# Substitutions in an antibody Fv against ribosomal protein bL12

The starting design was an antibody Fv that sat against a helical patch, and the loop within it, on large ribosomal subunit protein bL12.

Target: MANLEKLVEDLSALTVLEAAELSKMLEEKWGVSAAAPVAVAAAPAAGGGEAAPAGEEQTEFTVVLTAGGDKKINVIKEVRGVRPDLGLKEAKDLVEGAPQNVKENVSKQEAEEIKKKLEEAGASVQIK

Starting design: VH: EVQLVQSGAEVKKPGASVKVSCKASGYTFTDYTMHWVRQAPGQGLEWIGGIILGNGKTYYRRKFQGRVTMTADTSTSTVYMELSSLRSEDTAVYYCARDLGNSTTFINVAAYWGQGTLVTVSS VL: DVQVTQSPSSLSASVGDRVTITCRSSQSAQDEDGLDLLSWYLHKPGKAPQLLIYDADLRVSGVPDRFSGSGSGTDFTLTISSLQPEDFATYYCLQSSETTNTFGQGTKVEIK

A model of the two together, with the target as the first chain:
């Protein structure tokens, strides 16, 4: 099991330049767009802000596609954009096999953005 | 990190064959497809064909059918393209490229490219 | 056989200009579900091609927002909203199917 306390301590020791570089490296490794730098910066910039540890507040969310809707092509395209690691067939299978997890372990802000995009494409989405 | 490293430049005479290698690292080799693309001097990019590494199935552009063979060695994570009966118009830089996403079908998107291999065919 | 034609074959533009490149295919790029299997690449001499756009309009992570794709069926467009010095290159569209891929002939973008 990862030592989360050590990870928090190490991340808290970063300079602003180092934190910016880490955010870029993670963005590249995870295949996400630049839409998340505020979310990453907000976590360390909260100055030991502990949205999740300060109470019962959840910090990691899962976006669940509950139904693909009438216009599955638009939903398939949005899934391919959110999950570029999926091949074409895999993305089609995810949408046709709803309910399915689209993306796990994301921030609340990212989860809401994905939900909005998928709902605008015609999907039914839950965040859990 | 995905890396594709190709074999070095080749000089061949008309009628010979060439075999270019492409060694992959940084990902699960058999989960993806590999494309081969070339560019002759003063010309655009030309798709040659590809191989699905999970089952070894190959697809070739009709123009190359009968002259090209694509194979793989999963123990070394290396893909090969052999082009036979070489002509001067086969002089080109040859690229291997992997699909962006995990795929069992040969659709679209060559996202990770090798450095290219110059093949020169001259008398 | 699919024929893929880009227009123009070349153009000259200044930094800051909006550039538009078109791609026309002799056959629809749509697959059985209606997805447009059309990609855009940037290629500079001495470097490997770089994927910019896939599925007609999806931008690869790390590609600047000034690049956008549009179109459907047989007619597609790559737009560079504000040309930068690093954008001079040859641009290619690629039409894909499950078994074949066909490049357009390329569009060379030169900086004035």
């Amino acid at each position: 099991m990862a030592n989360l306390e050590k990870l928090v301590e190490d991340l808290s020791a970063l300079t602003v330049l180092e934190a910016a570089e880490l955010s870029k490296m993670l963005e590249e490794k995870w295949g996400v767009s630049a839409a998340a730098p505020v979310a990453v910066a907000a976590a360390p910039a909260a100055g030991g802000g502990e949205a999740a540890p300060a109470g019962e507040e959840q910090t990691e969310f899962t976006v669940v596609l509950t139904a693909g809707g009438d216009k599955k092509i638009n939903v398939i395209k949005e899934v391919r954009g959110v999950r570029p690691d999926l091949g074409l067939k895999e993305a089609k299978d995810l949408v046709e096999g709803a309910p399915q997890n689209v993306k796990e372990n994301v921030s609340k802000q990212e989860a809401e953005e994905i939900k909005k995009k998928l709902e605008e494409a015609g999907a039914s989405v839950q965040i859990k | 990190e995905v890396q594709l490293v190709q074999s070095g430049a080749e000089v061949k005479k008309p009628g010979a064959s060439v075999k270019v290698s492409c060694k992959a690292s940084g990902y699960t080799f058999t989960d993806y497809t590999m494309h081969w693309v070339r560019q002759a001097p003063g010309q655009g990019l030309e798709w040659i064909g590809g191989i699905i590494l999970g089952n070894g199935k190959t697809y070739y552009r009709r123009k190359f059918q009968g002259r090209v063979t694509m194979t793989a060695d999963t123990s070394t994570s290396t893909v090969y393209m052999e082009l036979s009966s070489l002509r001067s118009e086969d002089t080109a830089v040859y690229y291997c490229a992997r699909d962006l996403g995990n795929s069992t079908t040969f659709i679209n998107v060559a996202a990770y490219w090798g450095q290219g291999t110059l093949v020169t065919v001259s008398s | 056989d699919v024929q893929v034609t880009q227009s123009p074959s070349s153009l000259s533009a200044s930094v800051g200009d909006r550039v538009t490149i078109t791609c026309r295919s002799s056959q629809s790029a749509q697959d059985e579900d209606g997805l447009d299997l059309l990609s855009w690449y940037l290629h500079k001499p001495g470097k490997a091609p770089q994927l910019l756009i896939y599925d007609a309009d999806l931008r690869v992570s790390g590609v600047p927002d000034r690049f956008s794709g549009s179109g459907s069926g047989t007619d597609f467009t790559l737009t560079i909203s504000s040309l930068q010095p690093e954008d001079f290159a040859t641009y290619y569209c690629l039409q894909s199917s499950e078994t074949t891929n066909t490049f357009g002939q390329g569009t060379k973008v030169e900086i004035k």

Residues are numbered sequentially along each chain, and the antibody's are marked heavy or light. In CDR-H3, heavy Leu100 rested on target Pro84, heavy Asn102 made backbone hydrogen bonds with target Asp85 and Gly87, and heavy Ile107 touched target Leu88. The light chain faced basic residues: light Asp31 and Asp33 paired with target Lys92, light Asp55 with target Arg80, and light Asp57 with target Lys77.

Nothing was measured in a laboratory: all structures were computed, and each effect was judged by how a model rated the interface. Each variant was built on, and compared with, the best design so far, called the incumbent.

## Heavy Gly101 to His

This CDR-H3 substitution was predicted to be harmful. Glycine had lightly brushed the target loop from Pro84 to Gly87, and with histidine the antibody could not be placed reliably. The ring may have lacked room.

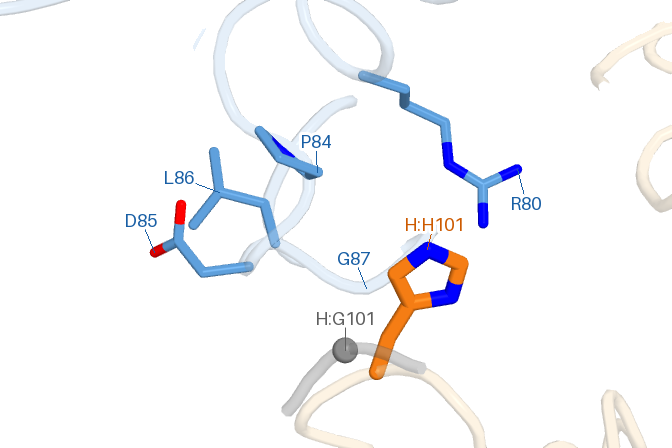
Heavy Gly101 to His near target Arg80 and Pro84 to Gly87, with the old residue gray, the new one orange and the target blue. Throughout, dashed lines are the polar contacts of just the one model drawn; the text follows the consensus of the predictions, so the two can differ.

## Heavy Asn102 to Arg

Predicted affinity was higher with arginine, and this variant became the incumbent. The backbone hydrogen bonds to target Asp85 and Gly87 remained, while the longer, positive side chain lay against target Glu90 and formed a salt bridge, a plausible source of the gain.

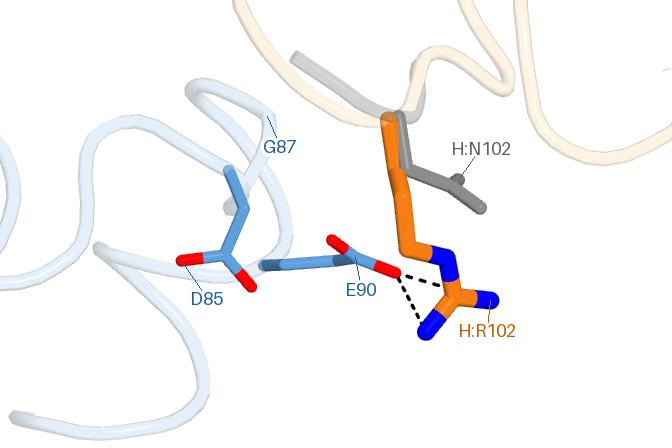
Heavy Asn102 to Arg, with target Asp85, Gly87 and Glu90.

## Heavy Lys57 to Glu and heavy Arg102 to Pro

The pair was predicted to destabilize the complex greatly. Heavy position 57, in CDR-H2, made no lasting contact with either side chain. Proline touched target Leu86 but gave up the backbone hydrogen bonds and the bridge to target Glu90. Having no amide hydrogen to donate, it was the likelier cause, although the substitutions were not separated.

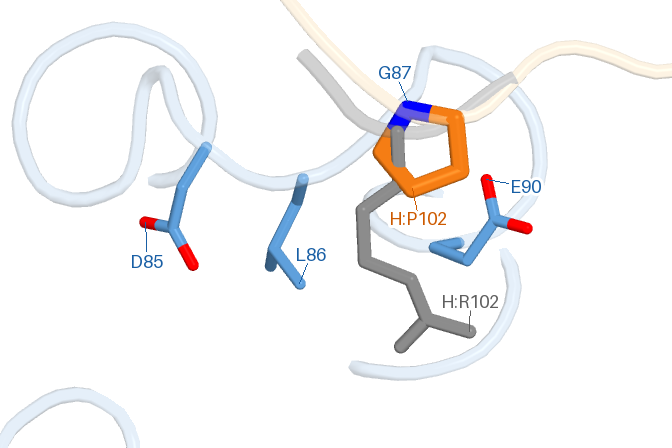
Heavy Arg102 to Pro, with target Asp85, Leu86, Gly87 and Glu90.

## Heavy Gly101 to Leu

The leucine variant was expected to be a much weaker binder. Where glycine had skimmed the target loop, leucine left no dependable binding arrangement. Since a polar ring and an aliphatic chain had both fared poorly, bulk seemed the common problem.

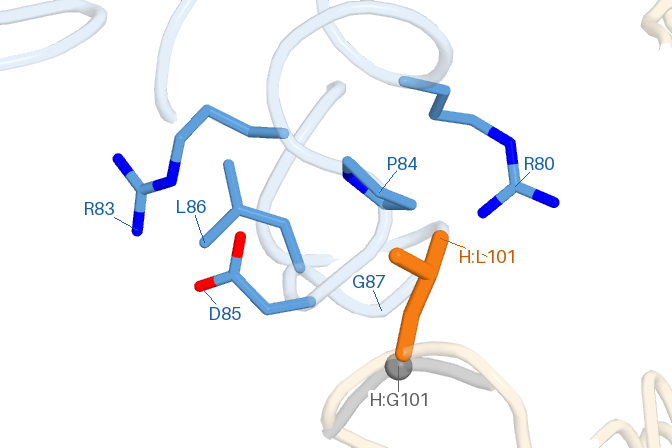
Heavy Gly101 to Leu, overlaid on the earlier design's pose, with target Arg80 and Arg83 to Gly87.

## Light Asp31 to Gln

The predicted effect of this CDR-L1 substitution was negative. Aspartate had formed a salt bridge with target Lys92, whereas neutral glutamine found no stable partner. A new contact between light Leu35 and target Leu88 apparently did not compensate.

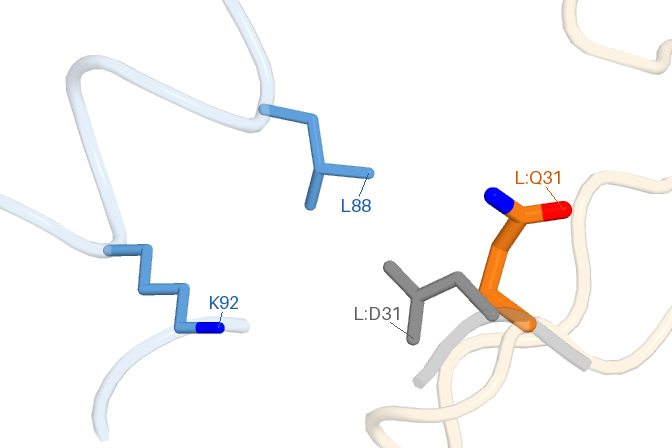
Light Asp31 to Gln, with target Leu88 and Lys92.

## Light Tyr54 to Phe and light Glu98 to Asp

Together these were predicted to be helpful, and both entered the incumbent. The framework tyrosine had hydrogen-bonded to the backbone of target Arg80; phenylalanine, lacking the hydroxyl, leaned against that residue instead. Light position 98, in CDR-L3, had no persistent contact before or after. This comparison could credit neither substitution alone.

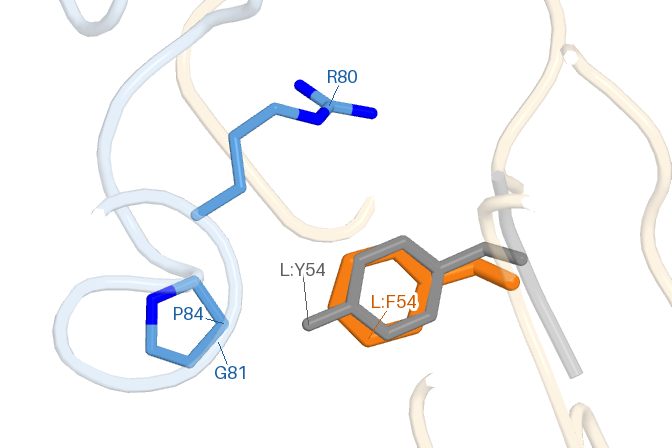
Light Tyr54 to Phe, with target Arg80, Gly81 and Pro84.

## Heavy Gly101 to Leu and light Asp31 to Tyr

Predicted affinity was far lower for this pair, and no reliable complex emerged. The variant put bulk beside the target loop and removed an acid that had paired with target Lys92. Leucine alone had already been very costly, so the tyrosine's share was unknown.

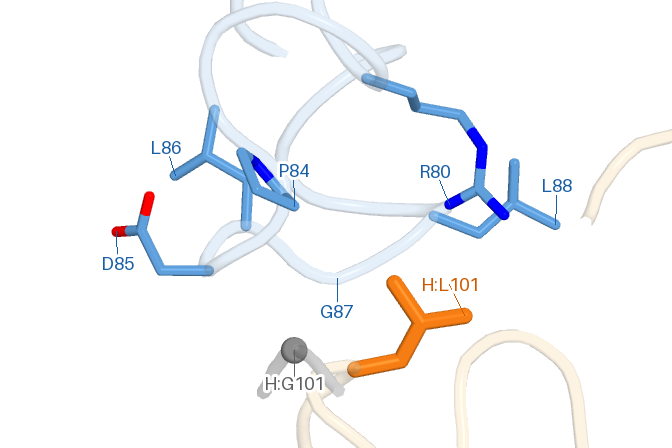
Heavy Gly101 to Leu, overlaid on the earlier design's pose, with target Arg80 and Pro84 to Leu88.

## Heavy Arg102 to Ile and light Phe54 to Tyr

This combination was predicted to be harmful. Isoleucine kept the backbone hydrogen bonds and still touched target Glu90, but lost the salt bridges that arginine made in the incumbent with target Asp85 and Glu90. Tyrosine regained its bond to the backbone of target Arg80. Lost charge pairing was a reasonable explanation, though not isolated here.

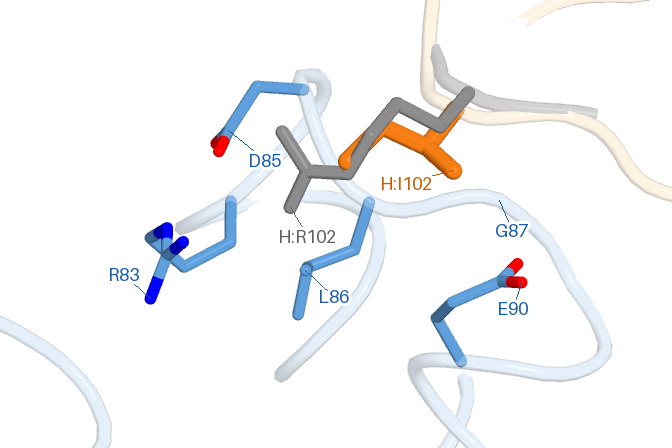
Heavy Arg102 to Ile, with target Arg83, Asp85, Gly87 and Glu90.

## Light Asp33 to Asn

Asparagine here was predicted to destabilize the complex. It still lay against target Lys92, but without the salt bridge, and heavy Arg102 also lost its bridge to target Asp85. Because aspartate and asparagine have similar shapes, charge appeared to be what mattered.

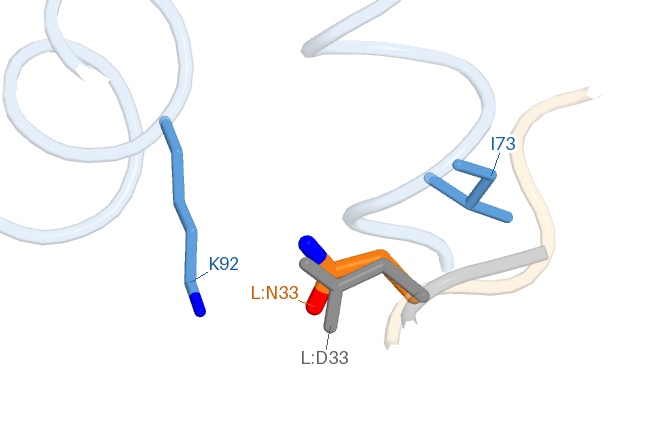
Light Asp33 to Asn, with target Ile73 and Lys92.

## Light Phe54 to Tyr

On its own, this reversion was predicted to be harmless but no improvement, so the incumbent kept phenylalanine. Contact with target Arg80 changed from packing to a backbone hydrogen bond, and light Asp55 settled against the same arginine. Either ring seemed acceptable. By inference, heavy Ile102 explained the loss in its pair, and light Asp98 may have contributed to the earlier gain.

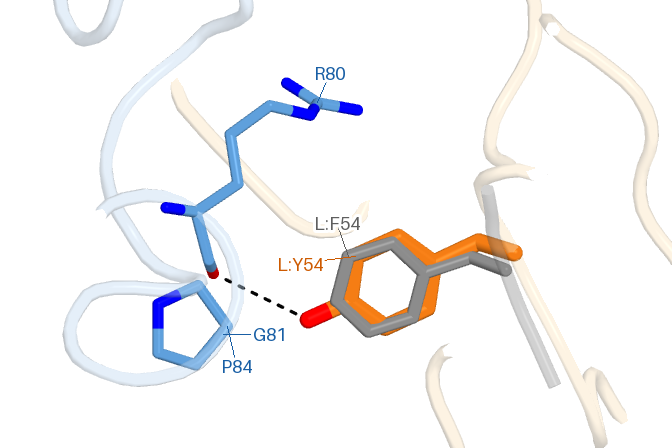
Light Phe54 to Tyr, with target Arg80, Gly81 and Pro84.

## Heavy Ile107 to Glu

Glutamate was predicted to stabilize the complex and was carried forward. In the incumbent, isoleucine had only grazed target Leu88. Glutamate formed a salt bridge with target Arg80, fitted against target Gly87 and Leu88, and hydrogen-bonded to the latter's backbone. A carboxylate probably suited this site because it could engage both a positive side chain and a backbone amide.

Neighbouring contacts shifted too. Heavy Ser103 and the backbone of heavy Thr104 gained hydrogen bonds to target Glu90, and heavy Thr105 met target Lys89. The gain came even though heavy Arg102 released target Glu90 and the new glutamate lay near that acid.

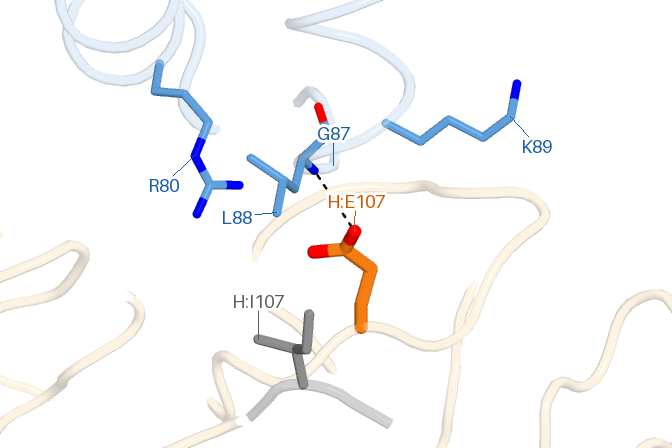
Heavy Ile107 to Glu, with target Arg80, Gly87, Leu88 and Lys89.

## Light Val60 to Ala

Predicted affinity was essentially unchanged, and valine stayed. Neither side chain at this CDR-L2 position engaged the target consistently.

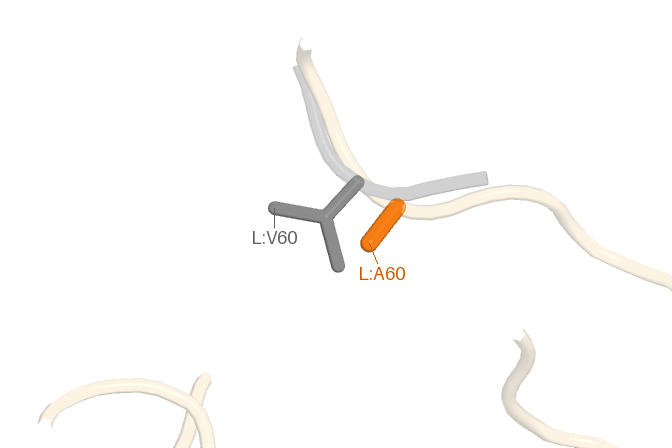
Light Val60 to Ala, with no target residue near enough to draw.

## Heavy Val109 to Tyr and light Glu32 to Tyr

The predicted effect of the two tyrosines was strongly negative. Heavy position 109 remained only marginally in touch with target Arg80, while light position 32 lost a salt bridge to target Lys92. The contacts of heavy Ser103, Thr104 and Thr105 vanished as heavy Arg102 returned to target Glu90. Lost charge, added bulk or both could have been responsible.

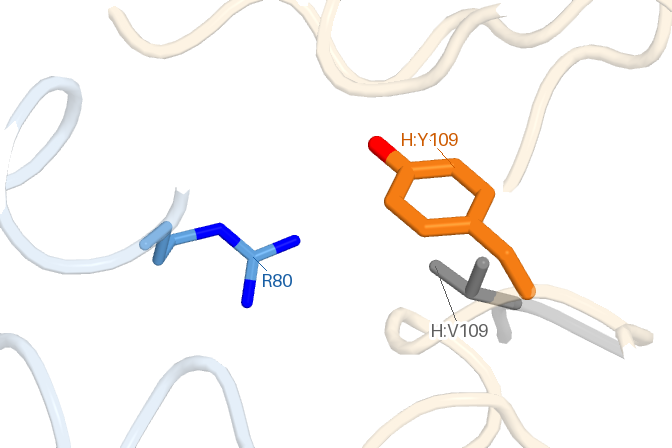
Heavy Val109 to Tyr, with target Arg80.

## Heavy Gly101 to Arg

With arginine here, the antibody was expected to be a far weaker binder. Unlike glycine, it pressed against target Arg80, Asp85, Leu86 and Gly87 and hydrogen-bonded to the target Leu86 backbone. However, it brought positive charge close to target Arg80, light Phe54 lost contact with that residue, and light Asp55 lost its backbone hydrogen bond to target Lys77. Crowding and repulsion probably outweighed the added contacts.

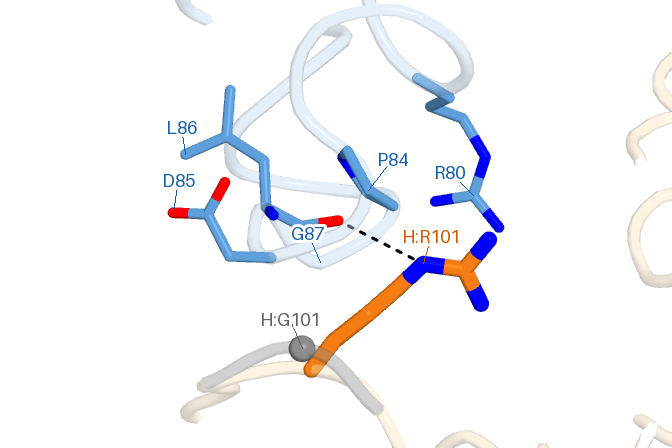
Heavy Gly101 to Arg, with the old binder overlaid on the new pose, near target Arg80 and Pro84 to Gly87.

## Heavy Phe106 to Val

Valine lowered the predicted affinity. Neither residue held a direct contact with the target, yet heavy Ser103, Thr104 and Thr105 lost theirs, and heavy Arg102 went back to target Glu90. The phenylalanine may have supported the shape of CDR-H3.

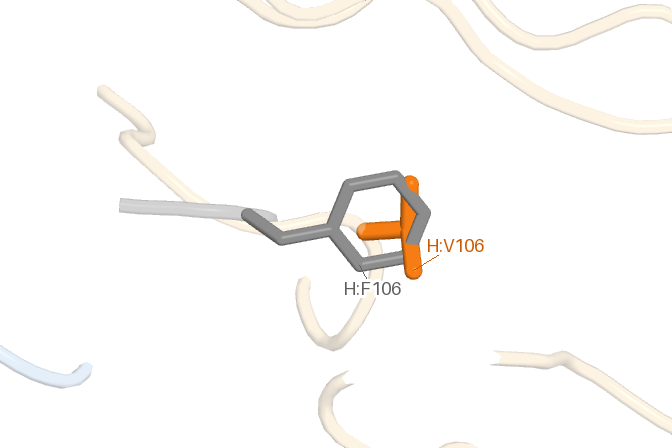
Heavy Phe106 to Val, with no target residue near enough to draw.

## Heavy Ser103 to Asp and light Asp33 to Pro

These substitutions were jointly predicted to be harmful. Heavy Asp103 lost serine's hydrogen bond to target Glu90, which might have repelled it. Light Pro33 gave up target Lys92 and only brushed target Ile73. Heavy Thr104 and Thr105 disengaged, and heavy Glu107 lost its bridge to target Arg80. Either substitution could have contributed.

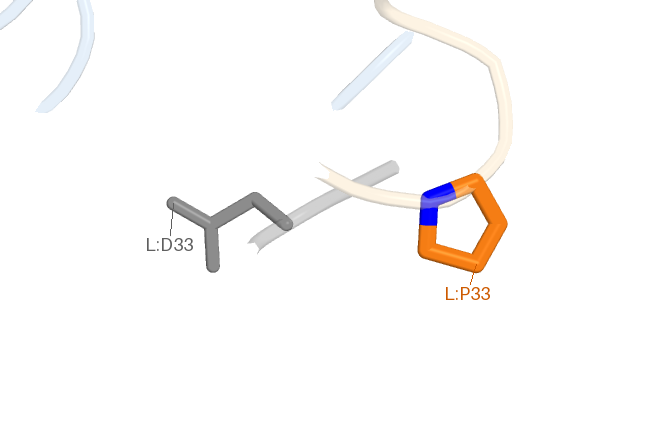
Light Asp33 to Pro, with the old binder overlaid on the new pose and no target residue near enough to draw.

## The resulting design and the target's preferences

The best design overall was: VH: EVQLVQSGAEVKKPGASVKVSCKASGYTFTDYTMHWVRQAPGQGLEWIGGIILGNGKTYYRRKFQGRVTMTADTSTSTVYMELSSLRSEDTAVYYCARDLGRSTTFENVAAYWGQGTLVTVSS VL: DVQVTQSPSSLSASVGDRVTITCRSSQSAQDEDGLDLLSWYLHKPGKAPQLLIFDADLRVSGVPDRFSGSGSGTDFTLTISSLQPEDFATYYCLQSSDTTNTFGQGTKVEIK

It carried heavy Asn102 to Arg, heavy Ile107 to Glu, light Tyr54 to Phe and light Glu98 to Asp. It was expected to be a much stronger binder than the starting design, although its interface was modelled with only moderate confidence.

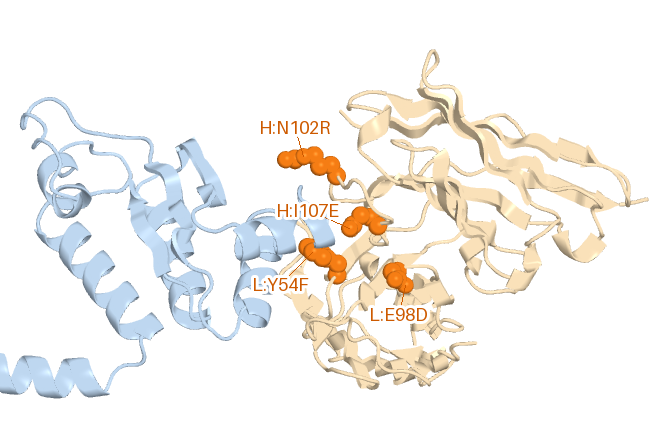
The final complex, with the target pale blue, the antibody pale orange and the substituted side chains as orange spheres.

The predictions favored acids facing the target's basic residues: light Asp31, Glu32 and Asp33 around target Lys92, light Asp57 at target Lys77, and light Asp55 and heavy Glu107 at target Arg80. Light position 54 accepted phenylalanine or tyrosine. Heavy Leu100 and light Leu35, Leu37 and Leu58 supplied packing, though they, like light Asp55 and Asp57, were never varied.

In CDR-H3, the predictions favored glycine at heavy 101, arginine at heavy 102 with its backbone bonded to the target loop, and heavy Ser103 to Phe106 left intact to maintain contact with target Lys89 and Glu90. They argued against bulk at heavy 101, removing the CDR-L1 acids, shrinking heavy Phe106 and, less directly, proline or isoleucine at heavy 102.